Engineer: What is the target?

Analyst: A Mob1-like protein from Hexamita inflata, possibly just one domain of it. The site spans helices and neighbouring loops, mixing nonpolar and acidic side chains.

Engineer: The target sequence is MFKKKQQTHFINSQQKDPNLATITQANQPIACPPQIDANDFISYQLCEFVEQTEAFFNIVKAECSSAAACDKMQAGLRNSYYLWDTDSKQNVKASCYCEKVLVWTTQQLQNEQLFAETENLPKDFLKQVRKIYQRVFRVWAHIYVNHYANLIKQGCDVLFQQALMQLIEFCLKYQLLEQEDLDPVKSVLK

The starting design, a 66-residue helical minibinder, is MRRRYRLFFLLRMVARFLRKNSDLSPDEIKEVLWFVFQTFSRPGFDSSRDLFKFFEEFIERLEKLR

In silico complex, binder last:
């Protein structure tokens, strides 16, 4: 980790990876401000993550649409695939899965029963929102595992890794993901 | 496209915060919401980082008025 960064002239001890240090130090920008309701902040922050999700998917979309490895929604563990509907057990092409997540999530943001204007959110608010964050995260996991070399080629791998770390830290802080959900991206957590 | 959802959730978040944590009248809350709307409708003022700084300063000012 530190061969170049421990002693290098361009980053002498910004210490680990400068991008990882930025993520570790910059947790405050996505933390809920004091006295702000966490569920309101989780709802607002979902909008930001969906925009980032769409942006990074659009960067890799051409590769994802044509690659043989993306005939199924592969999640990084070999022979592991995300299903849209576990009851159907039908695999979906990865590019179609990612677009379906983006469309479905946009529909959820318009759902007035879930995101009420009133003071009373539904009793199962967190259950429904966790499902949204989990599906959104699957897009990131797929991109990380199957398209990271493409992100490097297009010069946005560092931005992707920073955004992915912010999403993970946020989701763990507010219990929006389980540890098992992180299996495909465990190497980024180092 | 998703900018209108972000602004909706922002204004809801500010309104709920003010109703819970301030003695502002409904008319005063509307004035604050108008200011927030104008600030975040401008191009380039649209990140979670800008929002966090806004709320941090906003809360600090409200606490000083007490």
């Amino acid at each position: 980790m530190f061969k170049k960064k421990q002693q290098t002239h361009f980053i002498n001890s910004q210490q680990k990876d400068p991008n990882l240090a930025t993520i570790t130090q910059a947790n405050q920008p996505i933390a809920c401000p004091p006295q702000i309701d966490a569920n309101d902040f989780i709802s607002y922050q979902l909008c930001e993550f969906v925009e980032q999700t769409e942006a990074f998917f659009n960067i890799v979309k051409a590769e994802c649409s044509s690659a043989a490895a993306c005939d199924k929604m592969q999640a990084g563990l070999r022979n592991s695939y995300y299903l849209w509907d576990t009851d159907s057990k039908q695999n979906v092409k990865a590019s179609c899965y990612c677009e379906k997540v983006l469309v479905w999530t946009t529909q959820q943001l318009q759902n007035e029963q879930l995101f009420a204007e009133t003071e009373n959110l539904p009793k199962d608010f967190l259950k429904q929102v966790r499902k949204i964050y989990q599906r959104v995260f699957r897009v990131w996991a797929h991109i990380y595992v199957n398209h990271y070399a493409n992100l490097i080629k297009q010069g946005c791998d560092v931005l992707f890794q920073q955004a992915l770390m912010q999403l993970i830290e946020f989701c763990l802080k507010y219990q929006l993901l389980e540890q098992e959900d992180l299996d495909p991206v465990k190497s980024v957590l180092k | 496209m998703r900018r209108r959802y972000r602004l909706f959730f922002l204004l809801r978040m500010v309104a709920r915060f003010l109703r819970k944590n301030s003695d502002l009248s409904p008319d005063e809350i509307k004035e604050v919401l108008w200011f927030v709307f104008q600030t975040f409708s401008r191009p380039g003022f649209d990140s979670s980082r800008d929002l966090f700084k806004f709320f941090e300063e906003f809360i600090e000012r409200l606490e000083k008025l007490r």

What kind of evidence do we have?

Analyst: Structures and binding effects are all computed, not measured. Each round is compared with the parent sequence, the best design so far.

Engineer: The first round is R2V+R12S. Binder Arg2 touches target Val50 and Glu51, pairs with Glu54 and hydrogen-bonds to Thr106 and the Leu102 backbone. Binder Arg12 pairs with target Asp40 and bonds to the Ala116 backbone. Tighter or looser?

Analyst: Looser, by prediction, so the parent sequence stays. Val2 meets target Cys47, Glu51 and Leu109, while Ser12 only grazes the surface. These short side chains probably offer too little in exchange for the lost bonds.

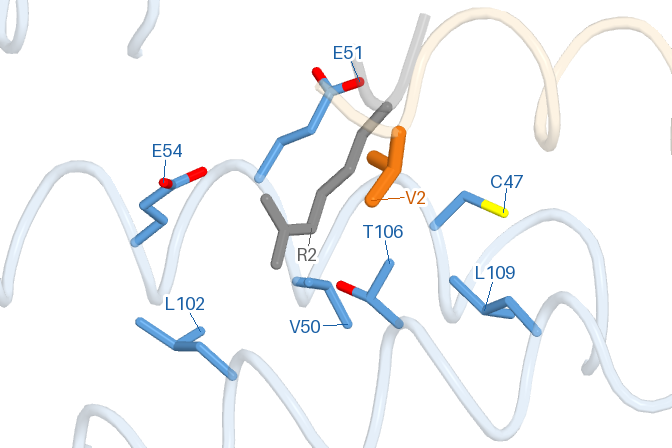
R2V beside target Val50, Glu51, Glu54 and Thr106, with the old side chain gray, the new one orange and target residues blue. Only one of the repeated predictions is pictured each time, with dashes for its possible hydrogen bonds; only those that persist from model to model count as bonds in the text.

Engineer: In R49K+F55Y, binder Arg49 has no stable contact, and Phe55 rests on target Pro33 and Ile36. Does this weaken or strengthen the grip?

Analyst: It weakens the predicted grip. No reliable bound arrangement emerges, so there are no contacts to explain it. A hydroxyl may simply suit that nonpolar patch poorly.

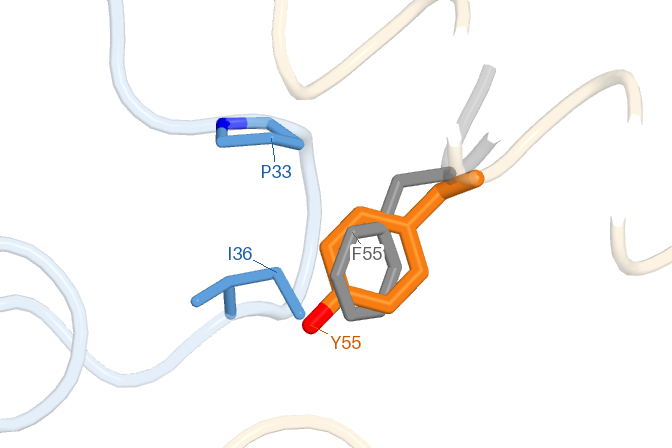
F55Y with target Pro33 and Ile36.

Engineer: Binder Phe9 lies against target Ser43, Tyr44, Cys47, Leu109 and Phe115, and binder Leu51 against Phe41 and Tyr44. Would F9Y+L51A hurt?

Analyst: Yes, it is expected to weaken binding, and the docking is again uncertain. Burying a hydroxyl or shrinking the leucine could each be costly.

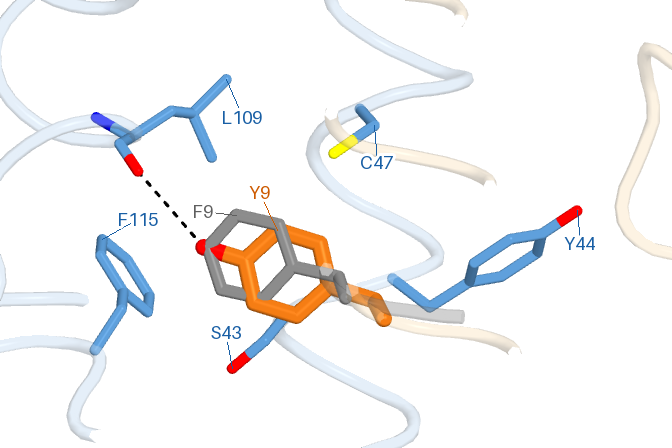
F9Y with target Ser43, Tyr44, Cys47, Leu109 and Phe115.

Engineer: R2M+R12N replaces the binder arginines that pair with target Glu54 and Asp40. Does affinity improve?

Analyst: Yes, predicted affinity improves, and this becomes the parent sequence. Met2 covers target Cys47, Val50, Glu51, Thr106 and Leu109, while Asn12 makes only glancing contact. Methionine plausibly fills this partly nonpolar patch better than valine, though both positions change together.

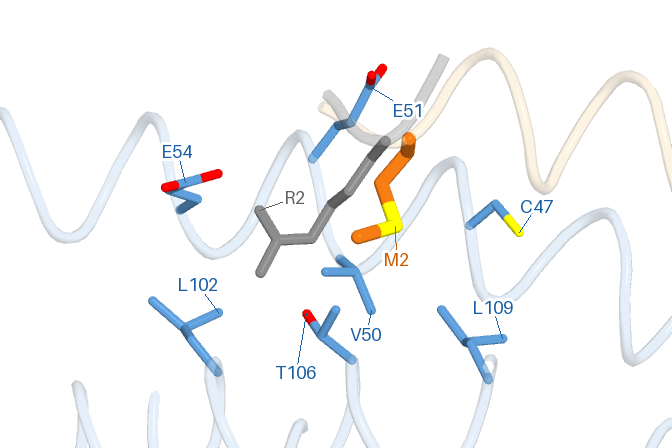
R2M with target Cys47, Val50, Glu51, Thr106 and Leu109.

Engineer: Binder Phe9 still sits between target Tyr44 and Phe115, and binder Phe52 lies along the target loop from Ala31 to Pro34. What's the verdict on F9M+F52V?

Analyst: Favourable: modelled binding improves, and both replacements carry forward. Met9 keeps target Ser43, Tyr44 and Phe115, and Val52 meets Pro33 and Phe41. Binder Asn12 also bonds to the target's Phe115 backbone. Less bulky nonpolar groups may let the helices settle better.

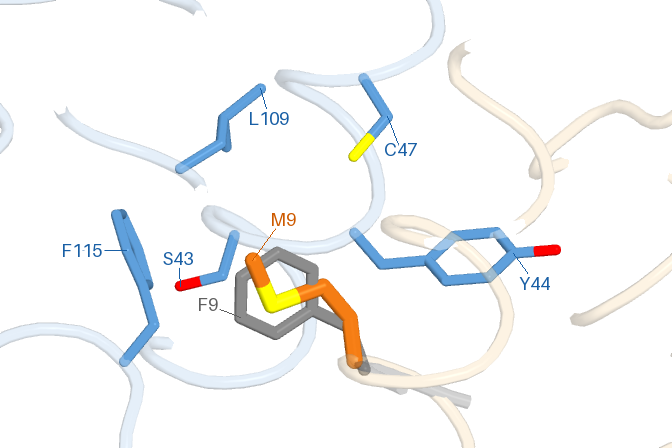
F9M with target Ser43, Tyr44, Cys47, Leu109 and Phe115.

Engineer: Binder Tyr5 touches target Thr106 and Leu109 and hydrogen-bonds to Gln110. Binder Met13 touches Ile36, Asp40, Phe41 and Tyr44. Tighter or looser after Y5F+M13A?

Analyst: Much looser, as computed. Phe5 keeps the packing but lacks the hydroxyl for the bond, and Ala13 reaches only target Asp40. Either loss could explain it.

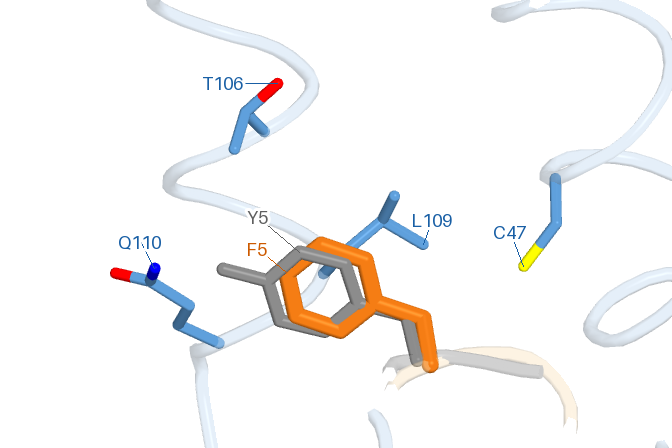
Y5F with target Thr106, Leu109 and Gln110.

Engineer: Binder Leu10 just brushes target Tyr44, and binder Phe55 covers Pro33, Gln35 and Ile36. Does L10F+F55M weaken or strengthen the grip?

Analyst: The predictions say it weakens it. Phe10 settles against target Tyr44 and Met55 keeps Pro33 and Ile36, while binder Ser48 leaves Phe41 and Tyr44. With gains as well as losses, the contacts give no clear cause.

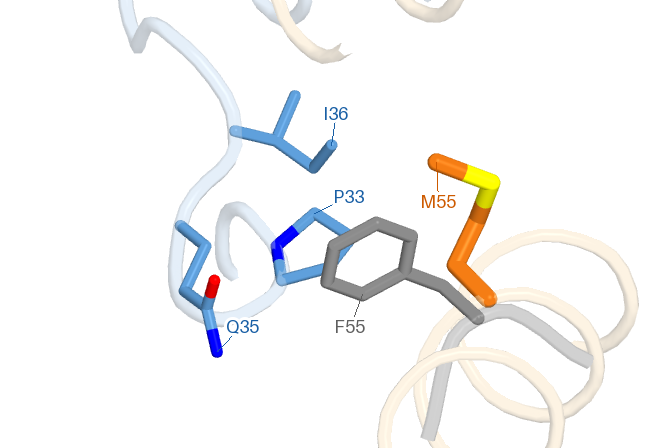
F55M with target Pro33, Gln35 and Ile36.

Engineer: Binder Arg6 lies on target Tyr44, Cys47 and Glu48 and pairs with Glu51. Binder Phe55 still covers Pro33, Gln35 and Ile36. Would R6K+F55L hurt?

Analyst: No, it should improve binding, and it becomes the parent sequence. Lys6 forms salt bridges with both target Glu48 and Glu51, and Leu55 holds Pro33 and Ile36. Lysine seems well placed between the two acids, but leucine may share the credit.

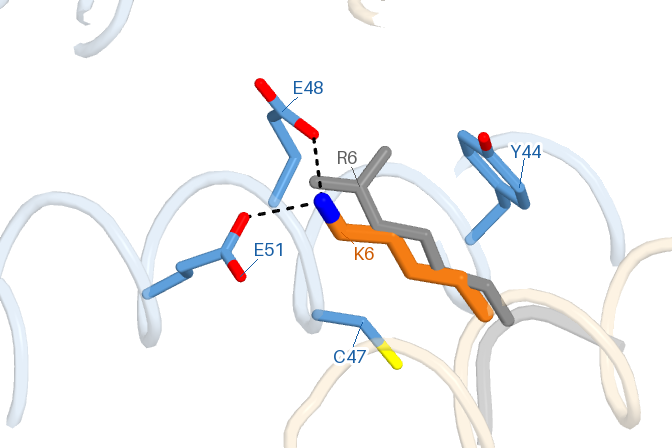
R6K with target Tyr44, Cys47, Glu48 and Glu51.

Engineer: Binder Asn12 now touches target Glu117, and binder Thr39 has no lasting contact. Does N12R+T39R improve affinity?

Analyst: Yes, computed affinity rises, and both are kept. The restored Arg12 pairs with target Asp40, bonds to Ser43 and the Phe115 backbone, and touches Thr118. Arg39 finds no steady partner, so Arg12 is the likelier cause, although it isn't tested alone.

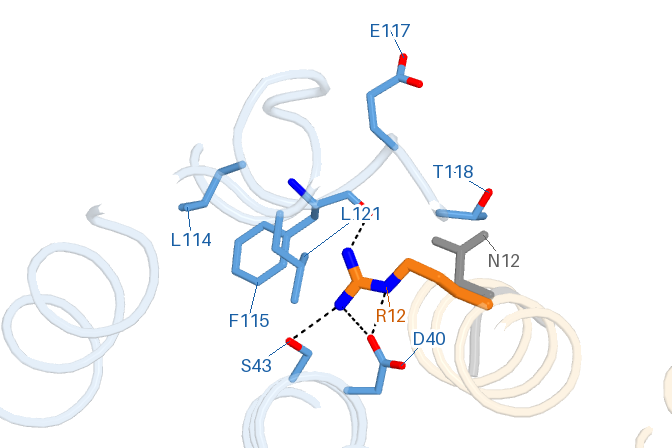
N12R with target Asp40, Ser43, Phe115 and Thr118.

Engineer: Binder Phe8 rests on target Phe115 and Ala116, and binder Leu51 on Phe41 and Tyr44. What's the verdict on F8K+L51P?

Analyst: Unfavourable, with far weaker predicted binding. Lys8 pairs with target Glu112 and bonds to the Phe115 backbone, but Pro51 loses Phe41, and binder Ser48 and Arg49 lose hydrogen bonds. Proline may distort the start of the binder's third helix.

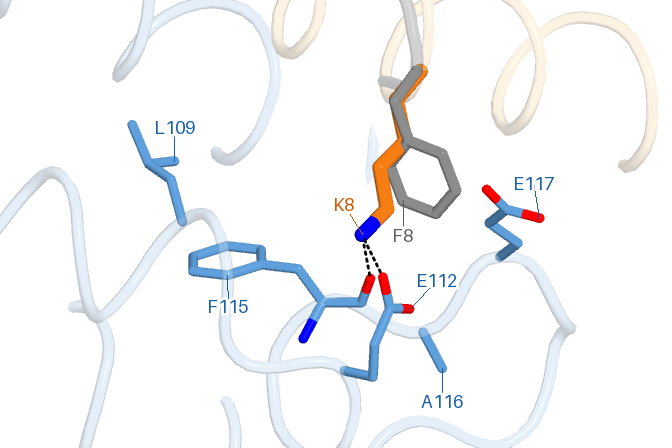
F8K with target Glu112, Phe115, Ala116 and Glu117.

Engineer: Binder Leu10 and Leu51 both touch target Tyr44, and Leu51 also meets Phe41. Tighter or looser after L10M+L51P?

Analyst: Far looser in the model. Met10 keeps target Tyr44, but Pro51 again loses Phe41, and the same neighbouring bonds vanish. The repetition points toward proline.

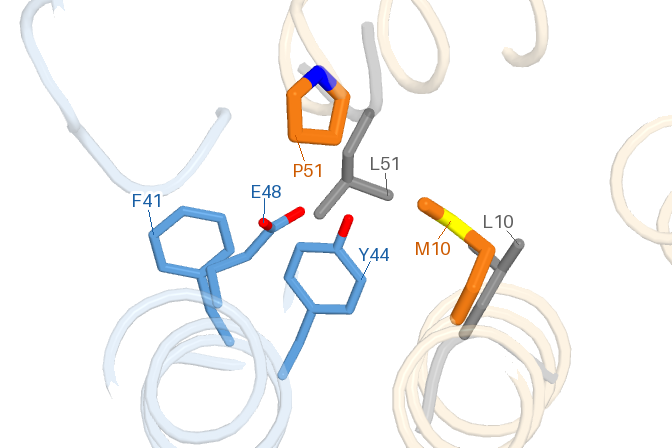
L51P and L10M with target Phe41, Tyr44 and Glu48.

Engineer: Binder Met1 skims target Glu51, and binder Arg19 pairs with Glu119. Does M1S+R19K weaken or strengthen the grip?

Analyst: Neither, the predicted grip is essentially unchanged, so the parent sequence stays. Ser1 has no steady contact and Lys19 keeps the salt bridge, suggesting either positive side chain serves there.

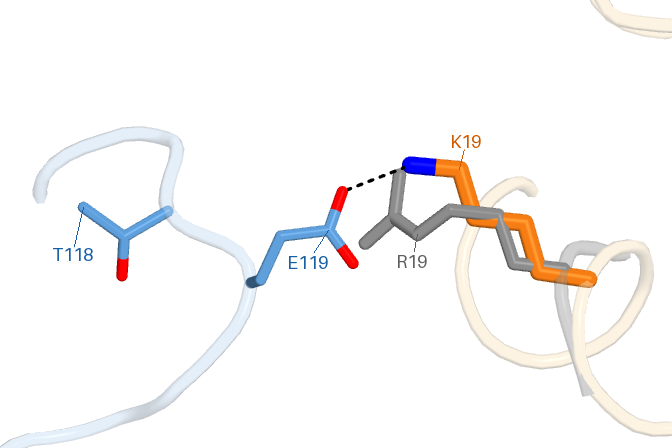
R19K with target Thr118 and Glu119.

Engineer: Binder Phe8 sits on target Phe115 and Ala116, while binder Ala15 has no regular partner. Would F8K+A15R hurt?

Analyst: Yes, binding is expected to weaken greatly. Lys8 again pairs with target Glu112, and Arg15 bonds to the Glu117 backbone. Both Lys8 variants fare badly, hinting that new polar bonds don't make up for the ring's packing.

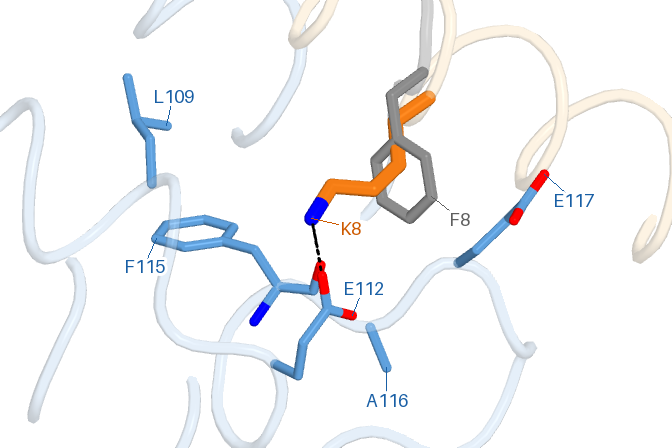
F8K with target Glu112, Phe115, Ala116 and Glu117.

Engineer: Binder Arg16 touches target Asp37, pairs with Asp40 and bonds to the Thr118 backbone. Binder Asp50 has no stable contact. Does R16L+D50Y improve affinity?

Analyst: No, predicted affinity drops sharply, and the binder cannot be placed with confidence. Leucine can't supply arginine's charge or bonds in this acidic region, a plausible cause, though Tyr50 may contribute.

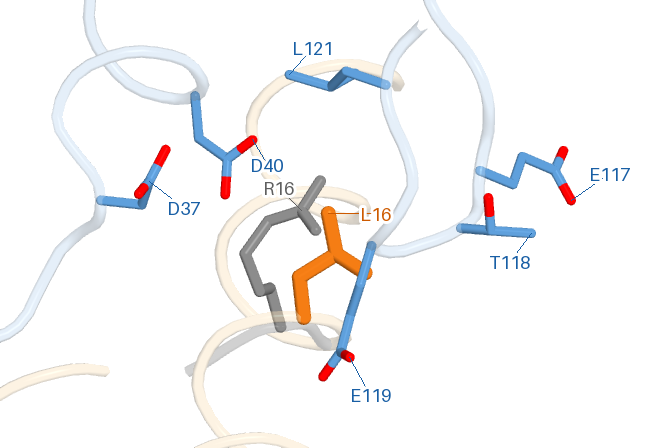
R16L with target Asp37, Asp40, Thr118 and Glu119.

Engineer: Binder Asp46 lightly contacts target Thr22 and Glu48. Binder Ser48 touches Ile30 and bonds to Gln45. What's the verdict on D46A+S48N?

Analyst: Strongly unfavourable for modelled binding. Ala46 has no steady contact, and Asn48 trades serine's partners for target Glu48. Binder Leu51 also loses target Phe41, so the start of the third helix may sit differently.

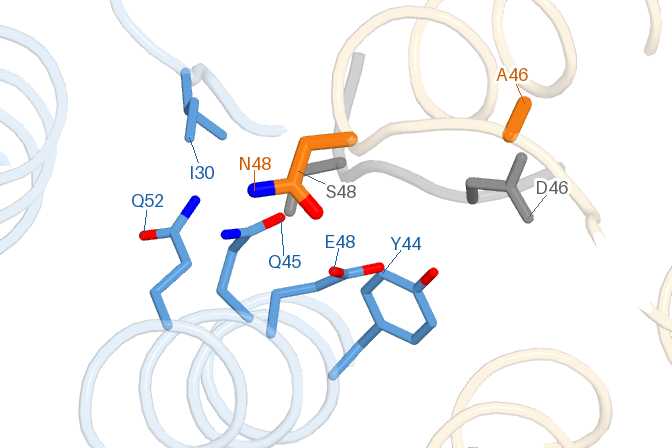
S48N and D46A with target Ile30, Gln45 and Glu48, the old binder laid onto the new pose.

Engineer: Binder Phe40 grazes target Tyr44, and binder Glu63 hydrogen-bonds to Gln35. Tighter or looser after F40K+E63D?

Analyst: Much looser, by prediction. Lys40 still only grazes target Tyr44, and the shorter Asp63 loses the bond. Binder Arg49 and Leu51 lose contacts too, so Phe40 might support the binder's own fold.

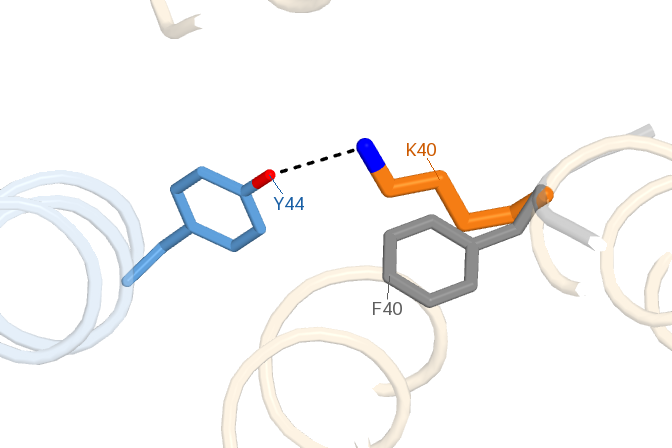
F40K with target Tyr44, the old binder laid onto the new pose.

Engineer: Binder Met2 covers target Cys47, Val50, Glu51 and Leu109, and binder Ile59 touches Gln35 and Ile36. Does M2I+I59Y weaken or strengthen the grip?

Analyst: It greatly weakens the computed grip. Ile2 misses target Leu109, and Tyr59 bonds to Gln35 but leaves Ile36. Lost nonpolar packing at either position could be responsible.

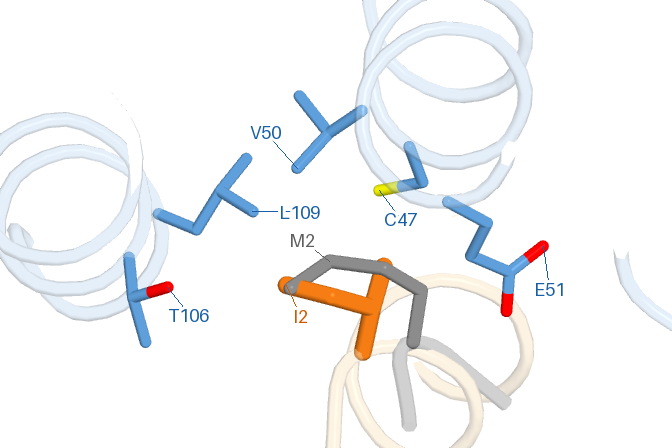
M2I with target Cys47, Val50, Glu51, Thr106 and Leu109.

Engineer: Which design comes out best overall?

Analyst: The parent sequence from round nine, carrying R2M+K-for-Arg at position 6 (R6K), along with F9M+T39R+F52V+F55L, and with Arg12 restored. Its predicted binding is far better than the start's, and its modelled interface is confident.

Its sequence is MMRRYKLFMLLRMVARFLRKNSDLSPDEIKEVLWFVFQRFSRPGFDSSRDLVKFLEEFIERLEKLR

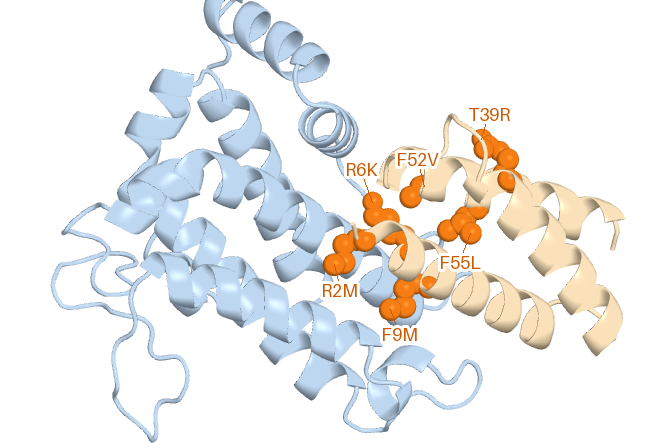
The final complex, target pale blue and binder pale orange, with side chains that differ from the start as orange spheres.

Engineer: So what does this target want from a binder?

Analyst: The replacements come in pairs, so single positions remain inferences. On the binder's first helix, the predictions favor flexible nonpolar methionines at 2, 9 and 13, facing the target surface around Val50, Tyr44 and Ile36. They also favor Tyr5 bonding to target Gln110 and Phe8 against Phe115. Positive charges belong opposite the target's acids: Lys6 at Glu48 and Glu51, Arg12 and Arg16 at Asp40, and arginine or lysine at 19 near Glu119.

On the third helix, they favor a small Ser48 bonding to target Gln45, Glu63 reaching Gln35, and aliphatic residues at 51, 52, 55 and 59 over Phe41, Tyr44, Pro33 and Ile36. They argue against proline at 51, lysine at 8 or 40, branched residues at 2, tyrosine at 9, 55 or 59, alanine at 13 and removing the charge at 16.